Student: The target is an LLM class flavin-dependent oxidoreductase from Actinomycetota. Its site spans several strands and the neighboring helices and loops.

Target: MAEAVEILRKLLDGEEVSFAGEHYRLPRVQTMRSRQDRVPLLVGVNGRQALAHAAGHADIIGFTMLGRTLEDGQRHEVRWQPDRLDATIAYFRQQAGNRWPRLELNALVQAVVVSNDRREAAQDAAARVPALRVDDALVTPFLALGTHDQIAEHLLACREQWGISYFSVRDIAEFAPVIERLRRVDAQL

Starting 64-residue minibinder: MDKDVIVINNLDDDDDDLVDDYPGLGVDDDNVLTVDLVDGDGKTHRYTLMRVPTDRNHVRLRRR

Predicted starting complex, target first:
């Protein structure tokens, strides 16, 4: 549905929206911050049609680059080839046009694996994650493998490569030392 | 003070065998809202909206 992001944004702002002959109003979510502030909208999209629509209406694009859903209905093959993400972000930038400087790029870090043997961690990930190649596991923004220093350098490299500066992480305890290192290294100005 | 973010899931796109999904951020049910929109053909489209705090599981680097 090409218009969904626009409709959902308006509903979150408390507007009544007419769509396909129906009138919609979202019941107020019981959150103090939604009532007082305009909450940023992160849209989890990877496909070209959804990206083109989100480019006009989102604040943040959340990439996962997930592919075919497996038979358990929950796991996905991944499409974590670096050139695949290059092309997707290039397309998104073209669609965003003059909104590009306002948009933030996010990646969902699916796993954090603290290890003194980063290559072995990548081999293990490729064995368990459907359609993942070892070489791609070492460079993808969707995994954080290695020592805390290596993980911090990895995320900085992802920012340089793709402009992704916002990372969502499942395991905060393993990530806290990485956050400290990033603050020291990224304090440029 | 960190801000919350609203995450929207279930924006299907069948382009290039990619799925428009952002899984793995569990939030309490009180912070989840389901919205059904009915299109002109009578088909129901269900979207999941999640209010996600950004103070613990999120890292922002300076943009380049």
């Amino acid at each position: 549905m090409a218009e969904a992001v626009e409709i959902l944004r308006k509903l979150l702002d408390g507007e009544e929206v007419s769509f396909a002959g129906e009138h919609y109003r979202l019941p107020r979510v019981q959150t103090m911050r939604s009532r007082q502030d305009r909450v940023p909208l992160l849209v989890g999209v990877n496909g070209r049609q959804a990206l083109a629509h989100a480019a006009g209406h989102a604040d943040i694009i959340g990439f996962t680059m997930l592919g075919r859903t497996l038979e358990d209905g929950q796991r996905h093959e991944v499409r974590w080839q670096p050139d695949r993400l290059d092309a997707t972000i290039a397309y998104f930038r073209q669609q965003a046009g003059n909104r590009w400087p306002r948009l933030e790029l996010n990646a969902l870090v699916q796993a954090v694996v603290v290890s003194n043997d980063r290559r072995e961690a990548a081999q293990d990930a490729a064995a368990r994650v459907p359609a993942l190649r070892v070489d791609d596991a070492l460079v993808t923004p969707f995994l954080a493998l290695g020592t805390h220093d290596q993980i911090a350098e990895h995320l900085l490299a992802c920012r340089e490569q793709w402009g992704i500066s916002y990372f969502s992480v499942r395991d905060i305890a393993e990530f806290a030392p990485v956050i400290e290192r990033l603050r020291r290294v990224d304090a440029q100005l | 003070m960190d801000k919350d973010v609203i995450v929207i899931n279930n924006l299907d796109d069948d382009d290039d065998d990619l799925v428009d999904d952002y899984p793995g951020l569990g939030v309490d049910d009180d912070n989840v809202l389901t919205v059904d929109l009915v299109d002109g053909d009578g088909k129901t489209h269900r979207y999941t909206l999640m209010r996600v705090p950004t103070d613990r599981n999120h890292v922002r680097l300076r943009r380049r």

Tutor: All structures here are modeled, so every binding effect is a prediction, not a measurement.

Student: Binder loop residue Asp13 touches target Gln49 and Ala50, while Gly24 grazes target Arg170. Should Asp13Thr with Gly24Glu be considered a gain-of-binding mutant?

Tutor: No, predicted binding is about neutral, so the start remains the incumbent, our best so far. Thr13 has no steady contact and Glu24 still only grazes, suggesting Asp13's contacts are dispensable.

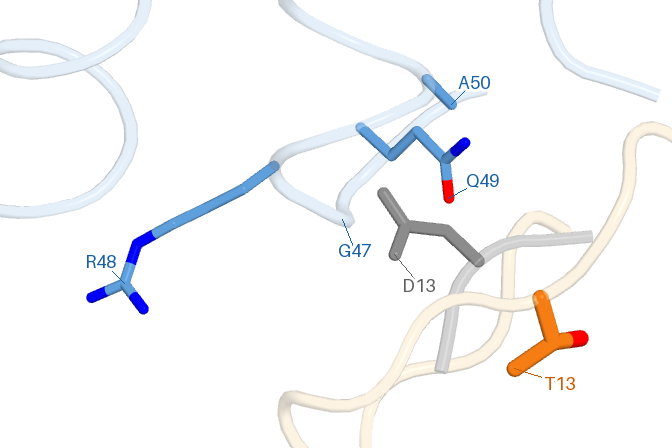
Asp13Thr near target Gln49 and Ala50, with the old side chain gray, the new orange and the target blue. Each close-up shows one of several predicted models, with close polar atoms joined by dashes; the discussion ignores those that don't recur across predictions.

Student: Binder Asp21's backbone hydrogen-bonds to target Thr64, and Arg63 bonds to the target backbone at Pro101 and Leu103. Does Asp21Ser with Arg63Gln gain or lose affinity?

Tutor: Neither; computed affinity is essentially unchanged, and the incumbent stays. Ser21 keeps the backbone bond and Gln63 still reaches Leu103, so neither charge seems essential.

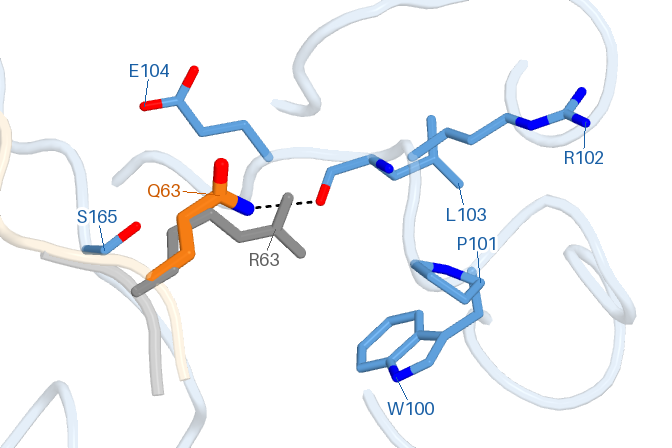
Arg63Gln near target Pro101, Leu103 and Glu104.

Student: Binder loop residue Pro23 rests on target Leu66 and Leu108, and strand residue Tyr47 on target Ala4 and Leu8. What do Pro23Leu and Tyr47Phe do to the interaction?

Tutor: They loosen it in the model and are dropped. Phe47 keeps both contacts, whereas Leu23 holds neither. Proline's rigid ring may shape the loop.

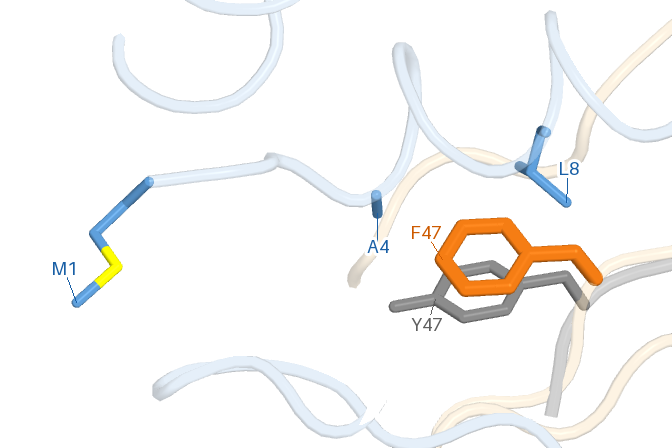
Tyr47Phe near target Ala4 and Leu8.

Student: Binder Leu25 brushes target Leu108, and strand residue Leu37 lies against target Ile7, Phe19 and Tyr24. Is Leu25Met with Leu37Met a gain-of-binding mutant?

Tutor: No, it is predicted to lose binding. No reliable bound arrangement emerges, so contacts cannot explain why.

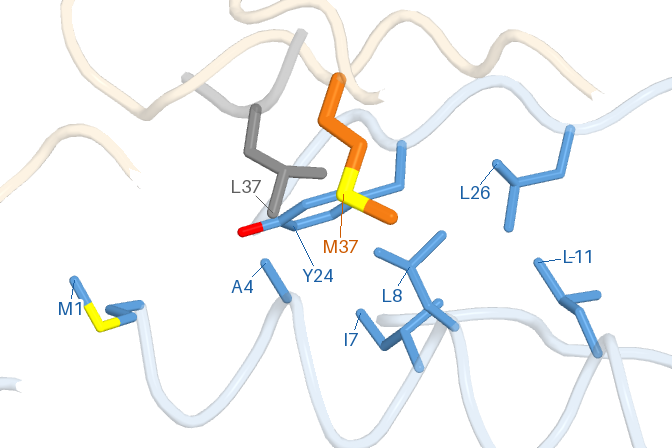
Leu37Met near target Ile7 and Tyr24.

Student: Binder Asp4 forms a salt bridge with target Arg33, and loop residue Leu18 sits among target Asn46, Met65, Arg79 and Arg84. Tell me whether Asp4Trp with Leu18Tyr gains or loses affinity.

Tutor: It loses predicted affinity. The bridge disappears, Tyr18 meets target His76 instead, and binder Val19 loses its backbone bonds. The bulkier ring may displace the loop.

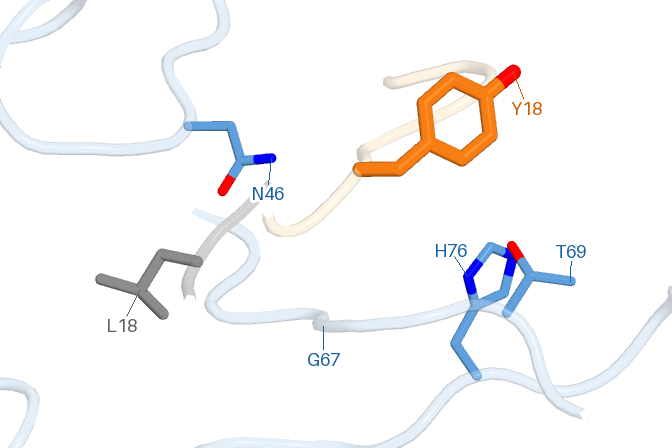
Leu18Tyr near target Asn46 and His76, with the old binder overlaid on the new pose.

Student: Binder Tyr22 nestles among target Leu42, Gly44, Gly62, Thr64 and Leu108, hydrogen-bonding to Asn106 and Ser168. Binder Arg63 bonds to the target backbone. Say what Tyr22Leu with Arg63Met does.

Tutor: It loosens the modeled interaction. Leu22 touches only target Gly44, and Met63 only target Glu104. Leucine lacks tyrosine's reach and hydroxyl, a likely cause, though position 63's lost bonds may contribute.

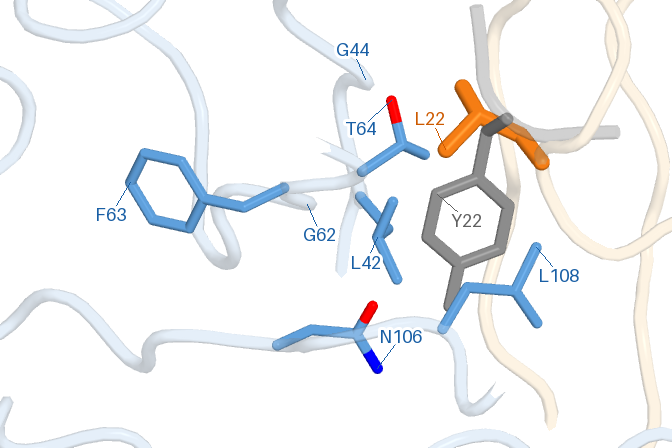
Tyr22Leu near target Gly44, Asn106 and Leu108.

Student: Binder Val35, on a strand, touches target Leu8 and Leu26. Does Val35Arg, with Tyr22Asn in that same pocket, count as a gain of binding?

Tutor: No, a large loss is predicted, with no trustworthy pose to inspect. Plausibly asparagine underfills the pocket, while arginine brings charge onto a greasy surface.

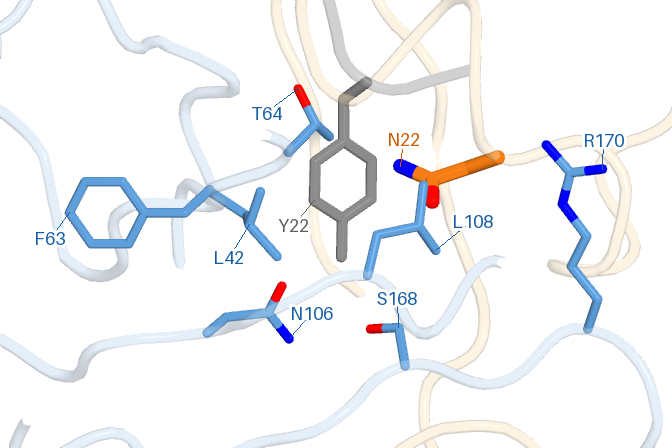
Tyr22Asn overlaid on the earlier pose, near target Asn106 and Ser168.

Student: Binder Lys3 has no stable partner, and Arg62's backbone bonds to target Arg159 and Asp186. Does affinity rise or fall with Lys3Arg and Arg62Ser?

Tutor: Neither; expected affinity is similar, so the start remains the incumbent. Arg3 reaches target Gln36, and Ser62 adds a bond to Asp186. Its backbone bonds survive, probably explaining the tolerance.

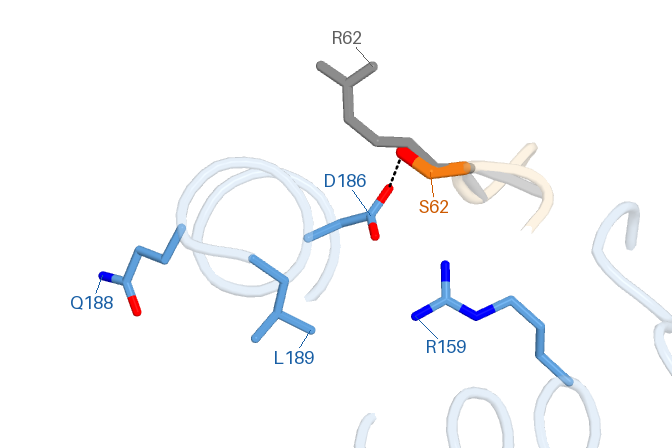
Arg62Ser near target Arg159 and Asp186.

Student: In the binder's loops, Asp2 skims target Arg33, and Asp15 bonds to target Arg48's backbone. How do Asp2Pro and Asp15Asn affect the interaction?

Tutor: They tighten the predicted interaction, and this mutant becomes the incumbent. Neither new residue makes steady contact, but binder Asp14 now bonds to the target backbone at Arg48 and Gln49. The benefit may be indirect, through loop rearrangement.

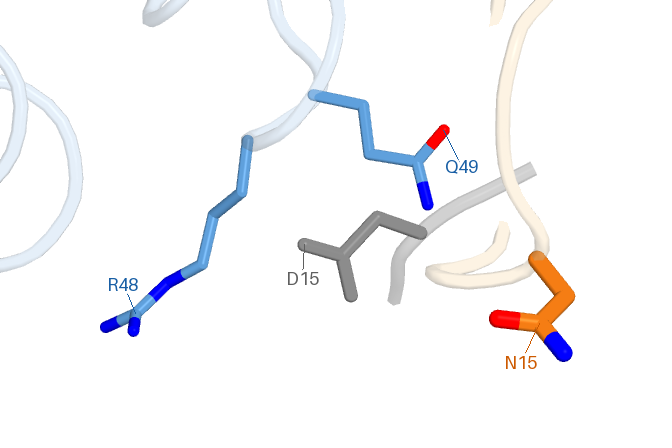
Asp15Asn near target Arg48 and Gln49.

Student: Binder Asp20 bonds to the target backbone at Asn46 and Gly47, while Leu61 lies against target Leu156, Phe167 and Leu182. Is Asp20Ala with Leu61Phe a gain-of-binding mutant?

Tutor: No, computed binding falls below the new incumbent's. Phe61 keeps its neighbors and adds target Leu155, but Ala20 merely touches target Thr64. Losing aspartate's hydrogen bonds may be the cost.

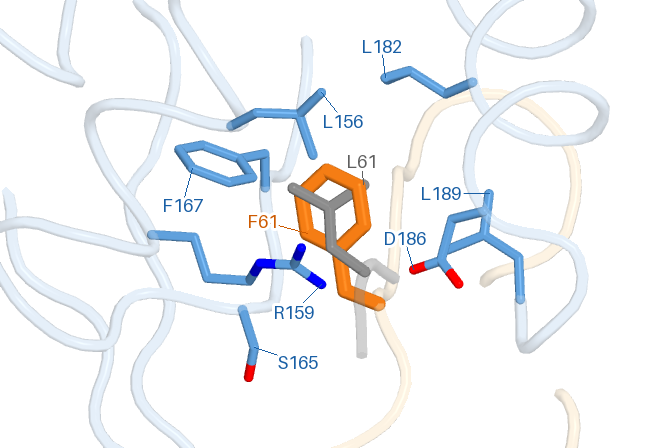
Leu61Phe near target Leu156, Phe167 and Leu182.

Student: On the binder's fourth strand, Val59 touches target Phe175 and Leu182, and Arg60 rests on target Tyr166 and salt-bridges Glu104. Does Val59Phe with Arg60Trp gain or lose affinity?

Tutor: It gains greatly in predicted affinity and becomes the incumbent. Phe59 also reaches target Ile179, while Trp60 hydrogen-bonds to Glu104 and lies against Tyr166. The rings probably fill these surfaces better, though neither can be credited alone.

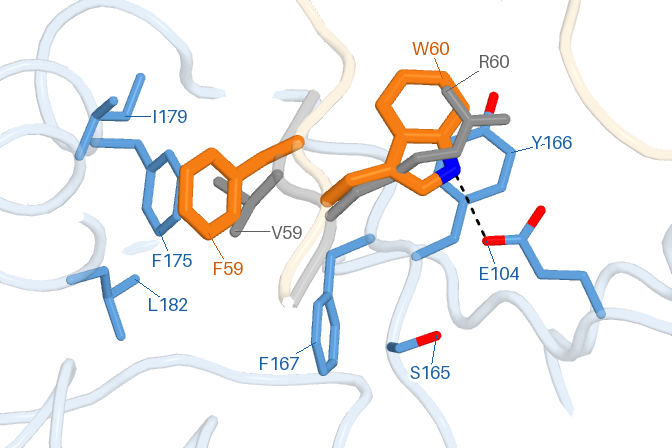
Val59Phe and Arg60Trp near target Glu104, Tyr166, Phe175 and Ile179.

Student: Binder Asp20 still bonds to target Asn46, and Leu61 still lies against target Phe167 and Leu182. Say what Asp20Ile with Leu61Tyr does.

Tutor: It sharply loosens the modeled interaction, and the binder shifts. Ile20 touches target Gly44 without bonding, while Tyr61 bonds to target Leu155's backbone. Aspartate's loss again looks costly, but both mutants also put a ring at 61.

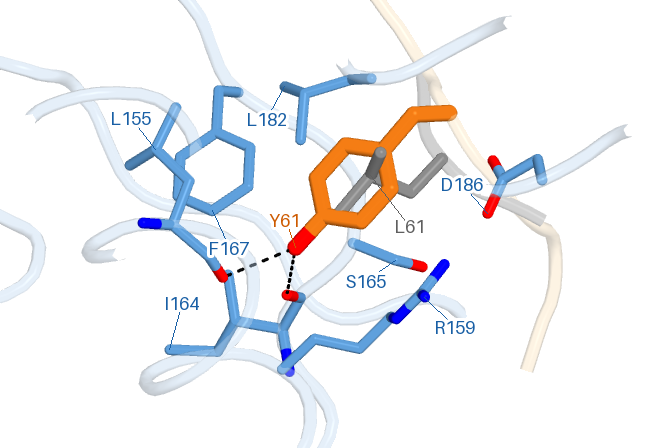
Leu61Tyr near target Leu155, Phe167 and Leu182.

Student: Binder Tyr47 contacts target Ala4 and Leu8, and Phe59 contacts target Phe175, Ile179 and Leu182. Should Tyr47Phe with Phe59Ile be considered a gain of binding?

Tutor: No, predicted binding drops steeply. Both keep those partners, and Phe47 adds target Met1, so their contacts explain little. Ring shape at 59 may matter, as may the hydroxyl missing from both Tyr47Phe mutants.

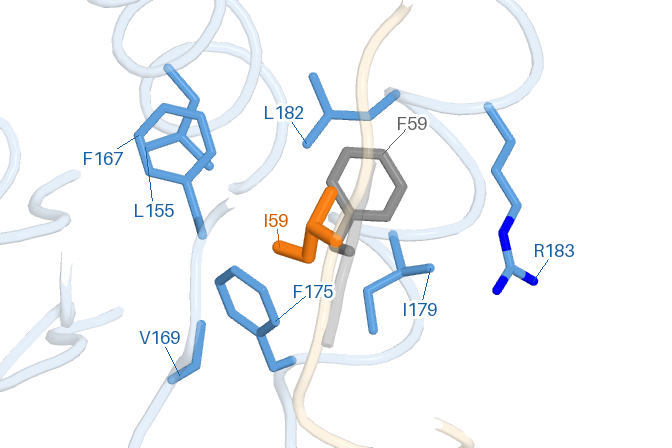
Phe59Ile near target Phe175, Ile179 and Leu182.

Student: Binder Leu25 now leans on target Arg170, and strand residue His45 on target Met1. Tell me whether Leu25Gln with His45Glu gains or loses affinity.

Tutor: It loses heavily in computed affinity. Glu45 still touches Met1, but Gln25 lets go, and binder Leu18 leaves target Asn46 and Arg79. Leucine at 25 may steady that long loop.

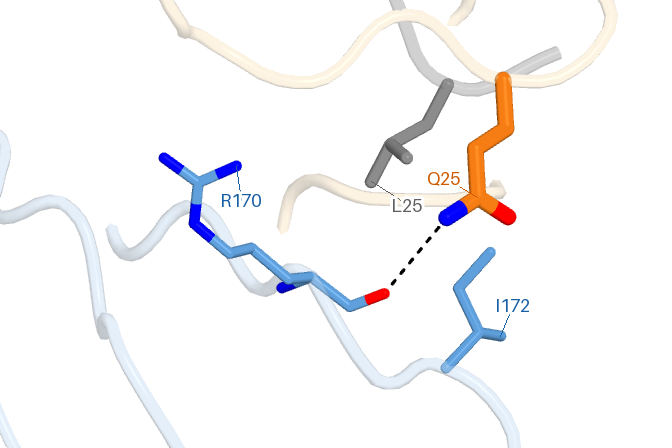
Leu25Gln near target Arg170 and Ile172, with the old binder overlaid on the new pose.

Student: Binder Asp16 lightly contacts target Gly47, Arg48 and Arg79, and strand residue Arg51 bonds to target Arg33's backbone. What do Asp16Tyr and Arg51Met do to the interaction?

Tutor: They are expected to loosen it greatly. Tyr16 meets target Asn46, and Met51 meets target Met32, Ser34 and Val39. That packing apparently cannot replace the hydrogen bonds lost at binder positions 51 and 19.

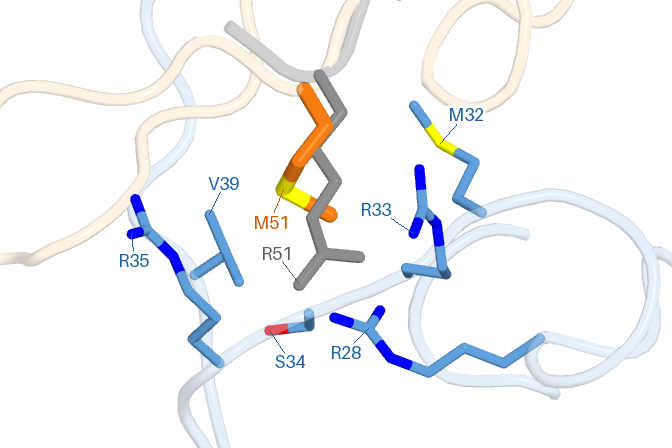
Arg51Met near target Met32, Arg33, Ser34 and Val39.

Student: Which design comes out best overall?

Tutor: The one carrying Asp2Pro, Asp15Asn, Val59Phe and Arg60Trp. It has a confidently modeled interface and is predicted to bind far better than the start.

Final design: MPKDVIVINNLDDDNDDLVDDYPGLGVDDDNVLTVDLVDGDGKTHRYTLMRVPTDRNHFWLRRR

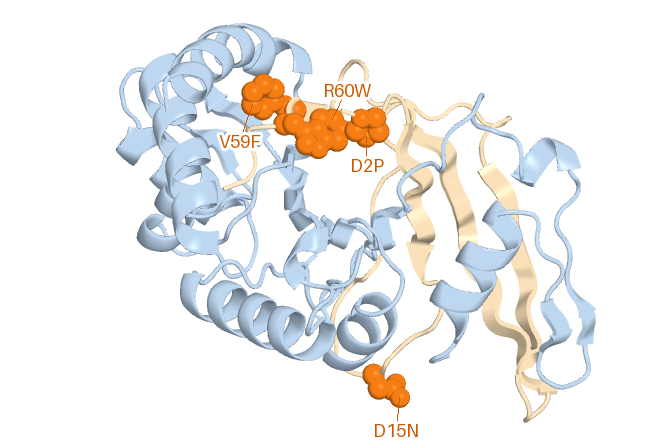
The final complex, target pale blue and binder pale orange, with mutated side chains as orange spheres.

Student: What does this target want from a binder?

Tutor: The predictions favor backbone pairing with the target's strands, reinforced by hydrophobic side chains. Binder Ile6 and Ile8 pair around target Leu42, while binder Phe59 and Leu61 pair with target Phe167 and Ser165. The aromatic pair Phe59 and Trp60 gives the largest predicted gain, and binder Val35, Leu37 and Tyr47 cover the greasy patch around target Leu8.

In the binder's long loop, they favor a pocket-filling, hydrogen-bonding tyrosine at 22, aspartate at 20, proline at 23 and leucines at 18 and 25. Positions 13, 21 and 62 appear tolerant. Because mutations come in pairs, individual blame is uncertain, but the models argue against shrinking Tyr22 or Phe59, putting charge on the greasy patch, and trading the hydrogen bonds of Asp20 or Arg51 for nonpolar contact.